The target was the archease domain-containing protein from Candidatus Marsarchaeota.

Target sequence: MIQLVPFRYLEDVAIADVAFEATSDTLEGLFEEAAKALTELMVNTQTLKGESETEFTVEAESVDLLLFNFLTKIIYFKDAEAILFKEIRVKISKKTQYTLFAKGLCDKIDYSTQELRLDAKAITFHMFEISKNDVWHCRVVVDV

Starting minibinder sequence: MKEIVDRLYNIADELLQIFDRVMVDLLRPSGDRELMNAFSPLHVEMFKIYKSVRSLRDEVHRQ

This is the structural model for those sequences.
Amino acid sequence: MIQLVPFRYLEDVAIADVAFEATSDTLEGLFEEAAKALTELMVNTQTLKGESETEFTVEAESVDLLLFNFLTKIIYFKDAEAILFKEIRVKISKKTQYTLFAKGLCDKIDYSTQELRLDAKAITFHMFEISKNDVWHCRVVVDV
Amino acid sequence: MKEIVDRLYNIADELLQIFDRVMVDLLRPSGDRELMNAFSPLHVEMFKIYKSVRSLRDEVHRQ
């Protein structure tokens, strides 16, 4: 049976957003899972070797801004240094503000050996959330 | 009562999305680091406002 109102809306799909959620028993574990989720958006991490190691720090006044800054730094390494992380471990401390120390196993981007996926352009504040009930939880929307 | 809070939430959410667009689509491609640095605190403050409005909406709906 043919539709009586045959119309289609053509949308300009110039922007594609991808969202993920993560959980963990610990704050550090939550950040590590979020990093894994972001990286899996960009590459099949099983095709990364992790032959190099990079360390970095980020700081923020609150845990949600710390996560935002942390994930944004991962995108920075992709854009500025052509580096993708197979694995990241973090330590988080707080004095006057939160400080995150990250140590990551990484590789230079190599189109011939790596299965690249989406290009993550930015972390957004849209629907951005981090909270703890019984476990830590976050939701992140990535501009791709 | 719930209707006006829902409208406030929708406006705040829309503003936050516009702030995201300004940073991602205008400022970052421009390469103007001074303007990006000046905008960044405004972007963060808009996120804080959005969170407050969301919390208010959630409280009103819980009742």

All structures and binding outcomes here were predicted by a model, and none was measured in an experiment.

Step 1 made the substitutions D25H/F47L in the starting binder, the first incumbent. D25, on helix 1, sat near the like-charged target D143, while F47, on helix 2, packed against target D64, L65, F125 and F128. Given D25H/F47L, the model expected greatly diminished binding, and the pair was dropped. The variant could not be placed reliably on the target. Leucine may have been too small to replace the aromatic ring, although the effect of D25H could not be separated out.

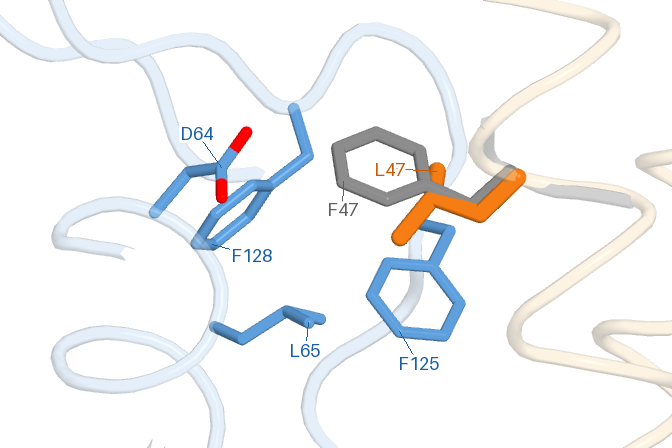
F47L laid onto the earlier design's pose, with the old side chain in gray, the new one in orange, and target D64, L65, F125 and F128 in blue. In every panel, a dashed line is a polar contact in that particular model; the discussion ignores those that don't recur across predictions.

Step 2 tried F47I/Y50H on helix 2, where F47 lay against the target patch around L65 and F125, and Y50 only grazed target M127. Per the model, binding moved sharply downward relative to the incumbent, which stayed. No dependable pose emerged. Isoleucine is hydrophobic, but its branched shape probably could not reproduce a broad, flat ring, and Y50H may have added to the loss.

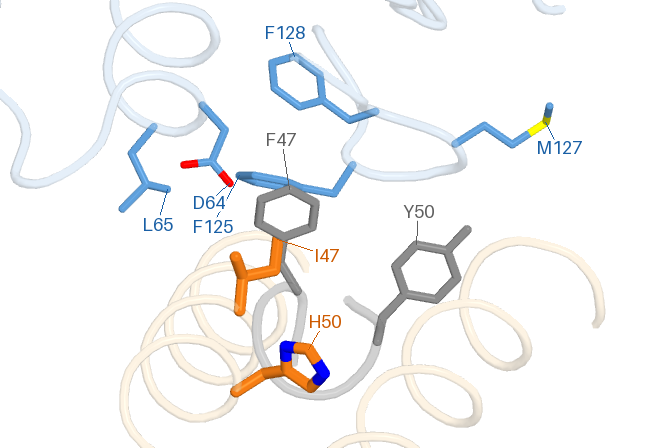
F47I/Y50H with target D64, L65, F125, M127 and F128.

Step 3 was R21I, at a helix 1 arginine that formed a salt bridge with target D143. In the model, R21I rendered the binder about as sticky toward the target as before, and it was not adopted. I21 made no steady contact with the target. The bridge therefore seemed to contribute little on balance, as often happens when charged groups can be satisfied by water instead.

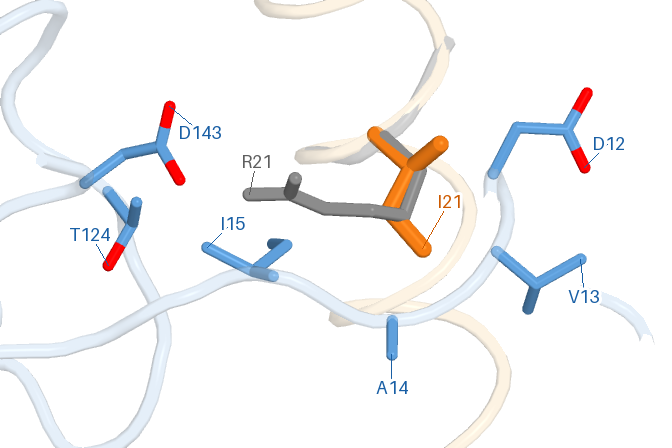
R21I with target D12, V13, A14, I15, T124 and D143.

Step 4 introduced Q17R/F47W. Q17, on helix 1, rested against target H126, and F47 covered the patch that included target L65, F125 and F128. The variant was expected to show weaker binding than the incumbent and was set aside. Its position on the target was uncertain. Tryptophan kept an aromatic face but may have been too bulky, and arginine may have been a poor neighbour for the target histidine.

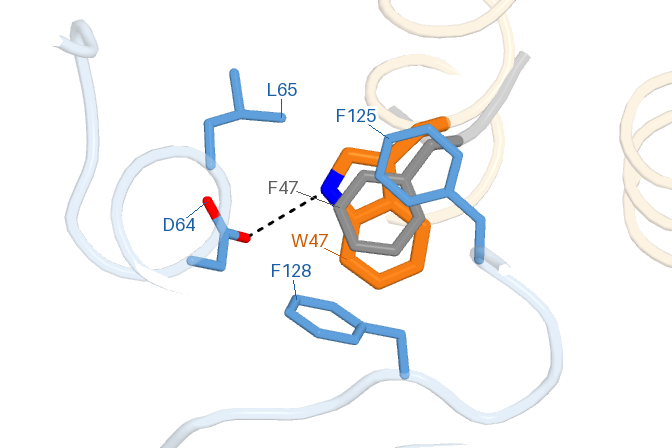
F47W with target D64, L65, F125 and F128.

Step 5 placed a glutamate on each helix with Q17E/R54E. Q17 touched target H126, and R54 lay close to another positive charge, target R139. Against the incumbent, the pair was predicted to leave a poorer binder, so it was not kept. Reversing the charge at position 54 might have relieved a repulsion, but any such benefit did not show in this combination. With no reliable pose, contacts could not explain the result.

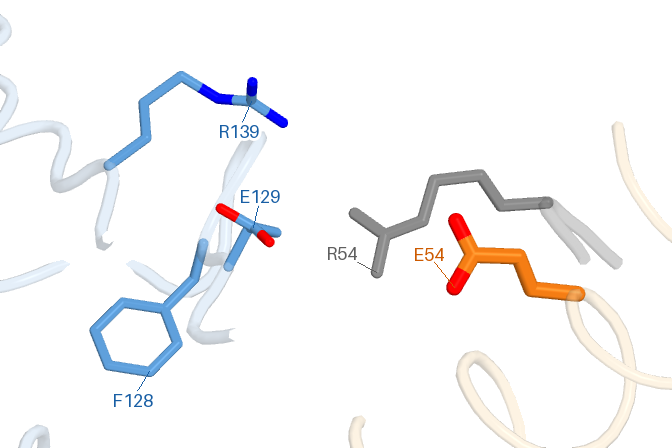
R54E with target F128, E129 and R139.

Step 6 tested D20S/K48R. D20, on helix 1, packed against target T124 and F125 and hydrogen bonded to the backbone of target F125 and H126. K48, on helix 2, formed a salt bridge with target E61. Predicted affinity decreased steeply, and the incumbent remained. The model settled on no clear binding mode. Since arginine preserved the positive charge, D20S was the likelier cause: a short serine cannot easily replace a carboxylate that engages two backbone positions. Neither substitution was tested alone, however.

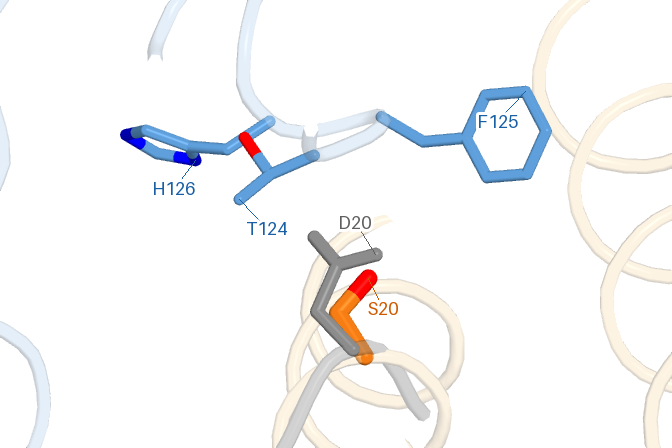
D20S with target T124, F125 and H126.

Step 7 combined D13L/L16W/K51F. On helix 1, D13 brushed target H126 and L16 leaned on target F125, while K51 on helix 2 paired with target D64. Given these substitutions, the model expected much diminished binding, and all were discarded. There was no trustworthy pose to inspect. Phenylalanine could not supply the salt bridge, and tryptophan may have crowded target F125, so the added hydrophobic bulk was plausibly in unsuitable places.

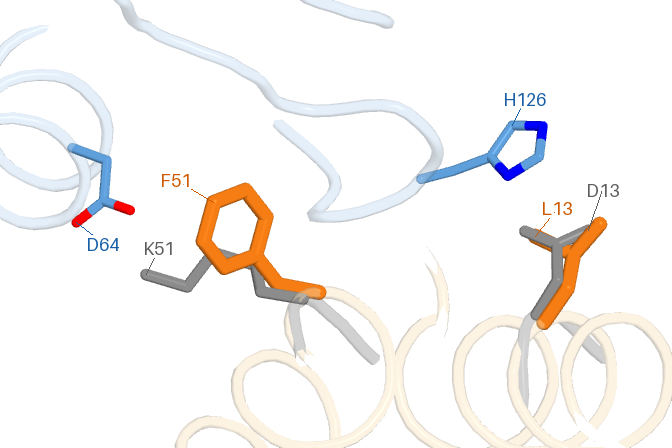
K51F and D13L laid onto the earlier design's pose, with target D64 and H126.

Step 8 made L16Q/V24I on helix 1, where L16 contacted target F125 and V24 contacted target A122. Per the model, binding moved upward, and the variant became the incumbent. Q16 still lay against target F125, while I24 kept target A122 and also reached target D143. Elsewhere, K51 gained packing against target D64, and R54 gained a hydrogen bond to the backbone of target F128. Isoleucine's extra carbon probably filled space beside the target strands, though the credit could not be assigned to either substitution alone.

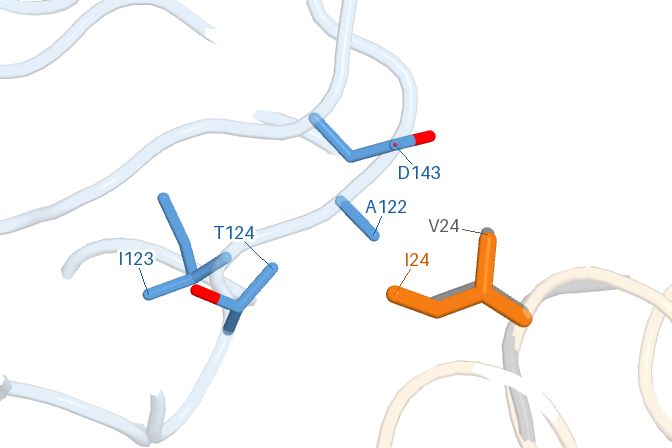
V24I with target A122, I123, T124 and D143.

Step 9 was K51N, at the lysine that both packed against target D64 and formed a salt bridge with it. In the prediction, K51N rendered the binder less sticky toward the target, so lysine stayed. N51 scarcely reached target D64, and the hydrogen bond from R54 to target F128 also disappeared. The shorter, neutral asparagine apparently lacked the reach and charge that suited this acidic partner.

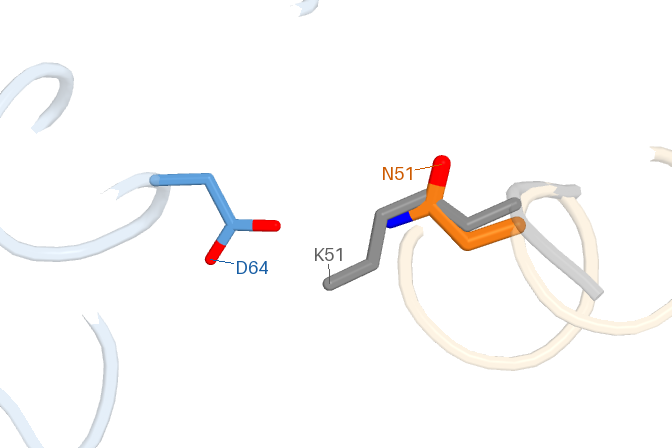
K51N with target D64.

Step 10 tried I24H/F47M. I24 sat against target A122 and D143, and F47 against target D64, L65, F125 and F128. The variant was expected to show far weaker binding than the incumbent and was dropped. The model could not position it with confidence. Histidine put a polar ring where compact aliphatic side chains had served, and methionine replaced a rigid ring with a flexible chain. Either could have disrupted the packing.

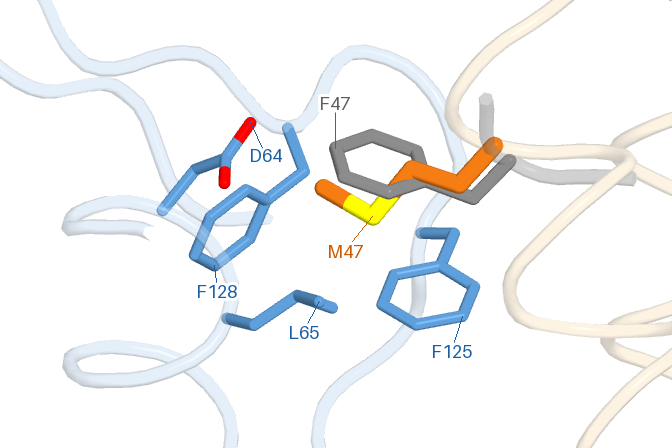
F47M with target D64, L65, F125 and F128.

Step 11 introduced Q16Y/Q17S/K51H, at residues that contacted target F125, H126 and D64, respectively. Against the incumbent, the set was predicted to leave a much poorer binder, and it was not carried forward. The pose was unresolved. Histidine is shorter than lysine and mostly uncharged at neutral pH, so a lost salt bridge would agree with step 9. A bulky tyrosine and a small serine on helix 1 may have deepened the loss.

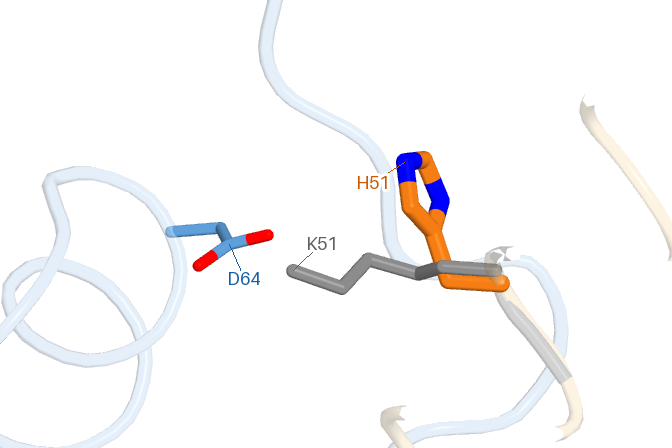
K51H laid onto the earlier design's pose, with target D64.

Step 12 tested Q17P/H43L. Q17 met target H126, and H43, on helix 2, lay against target F125. Computed affinity decreased greatly with the incumbent as reference, and the pair was rejected. No convincing complex was obtained. Proline lacks the backbone amide hydrogen that a helix needs and probably distorted helix 1, which left the effect of leucine at position 43 unknown.

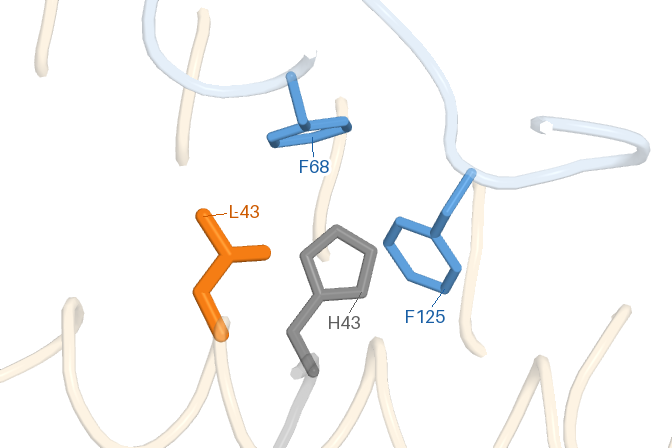
H43L with target F68 and F125.

Step 13 changed neighbouring helix 2 residues with F47W/K48Q. F47 spanned target D64, L65, F125 and F128, and K48 paired with target E61. Given F47W/K48Q, the model expected diminished binding, and the incumbent stood. W47 kept target F125 and F128 but no longer packed against target D64 or L65. Q48 lost the salt bridge and only skimmed target L65. K51 also lost its packing against target D64, and R54 its contacts with target F128 and E129. The larger ring may have shifted how helix 2 sat, though the missing charge could also have been responsible.

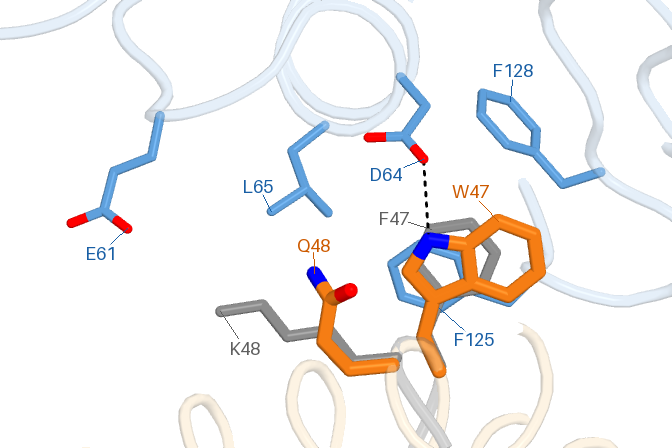
F47W/K48Q with target E61, D64, L65, F125 and F128.

Step 14 was H43R, at the histidine that rested on target F125. Per the model, binding moved upward, and H43R joined L16Q/V24I in the incumbent. R43 retained the contact with target F125 and added a hydrogen bond to the backbone of target I123. Arginine's length probably let it lie along the ring while its tip reached a carbonyl of the target strand. The gain came even though K51 lost its packing against target D64 and R54 lost its contacts with target F128 and E129, suggesting that these were secondary.

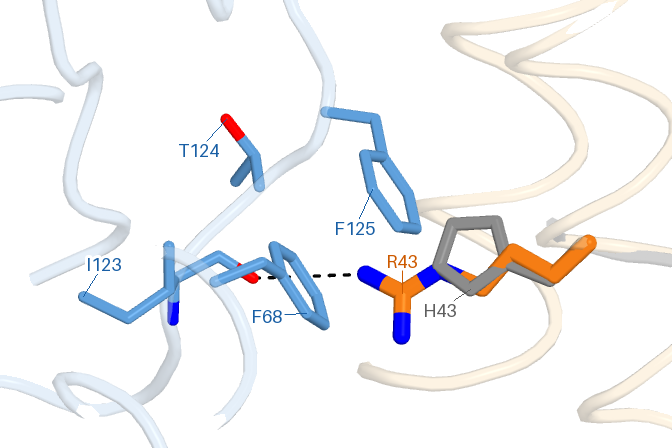
H43R with target F68, I123, T124 and F125.

Step 15 combined Q16L/E34K/R54K. Q16 touched target F125, E34 on helix 2 had no steady target partner, and R54 sat near the like-charged target R139. In the model, the set rendered the binder stickier toward the target, and all three substitutions entered the incumbent. The restored L16 packed against target F125, while neither K34 nor K54 made a lasting contact. Leucine may have suited the aromatic ring better than glutamine did, and K54 may have eased the repulsion from target R139. The shares could not be separated, and the contacts suggested no role for E34K.

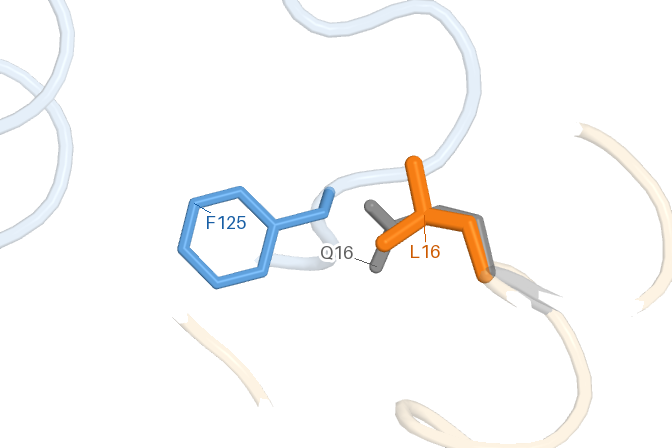
Q16L with target F125.

Step 16 tried I24T/R28Q/F47H. I24 packed against target A122 and D143, R28 on helix 1 now only lightly touched target K121 and A122, and F47 occupied its patch around target L65 and F125. The variant was expected to show much weaker binding than the incumbent and was discarded. It had no reliable placement. Making both 24 and 47 more polar probably weakened hydrophobic packing on both helices, with an unknown contribution from R28Q.

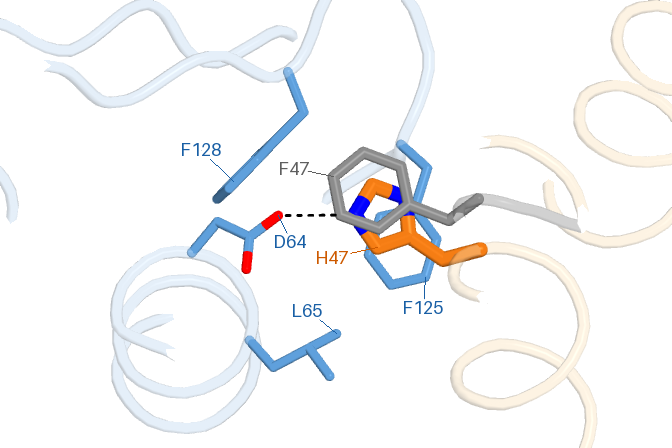
F47H with target D64, L65, F125 and F128.

Step 17 was R43H, at the arginine that lay against target F125 and hydrogen bonded to the backbone of target I123. Predicted affinity decreased relative to the incumbent, and arginine was retained. H43 still contacted target F125 but lacked the hydrogen bond. This mirrored step 14 in a different sequence background and supported the inference that reaching the target backbone was arginine's advantage.

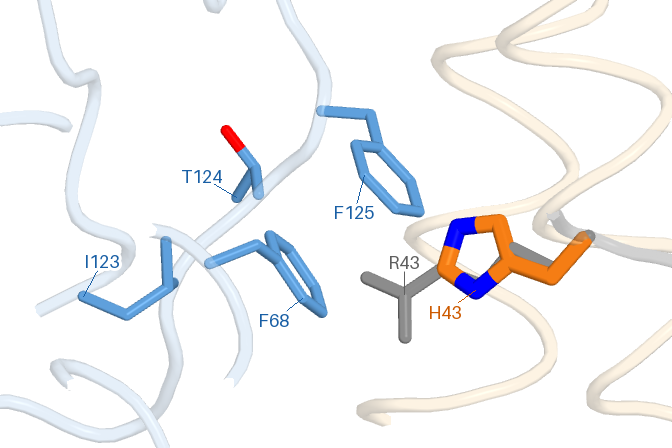
R43H with target F68, I123, T124 and F125.

The best design overall was the incumbent from step 15, which differed from the start by V24I/E34K/H43R/R54K. It was predicted to bind far better than the starting binder, and its interface was modelled with confidence.

Final sequence: MKEIVDRLYNIADELLQIFDRVMIDLLRPSGDRKLMNAFSPLRVEMFKIYKSVKSLRDEVHRQ

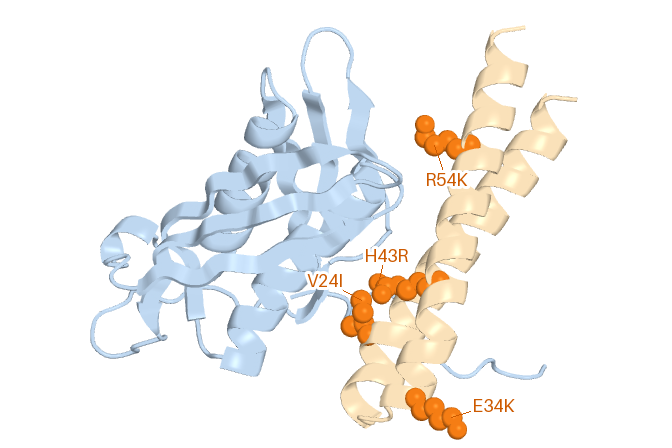
The whole final complex, with the target in pale blue, the binder in pale orange, and the side chains that differ from the start as orange spheres.

Taken together, the predictions favored a binder that surrounded target F125 from both helices, using L16, D20, R43 and F47, and that hydrogen bonded to the nearby target backbone. Single substitutions gave the clearest support to arginine at 43, which reached the backbone of target I123, and to lysine at 51, whose long, positive side chain paired with target D64. Evidence from combined substitutions favored phenylalanine at 47 for the patch around target L65, F125 and F128, aspartate at 20 for the backbone of target F125 and H126, and aliphatic side chains at 16 and 24, with leucine and isoleucine there in the best design. Q17 against target H126 and K48 opposite target E61 also seemed worth keeping, whereas the salt bridge from R21 appeared dispensable.

The predictions disfavored histidine in place of arginine at 43 and a short, neutral residue at 51. With less certainty, because the changes came in groups, they also disfavored every replacement tried for F47, serine at 20, polar residues at 24, large aromatics at 16 and proline within helix 1.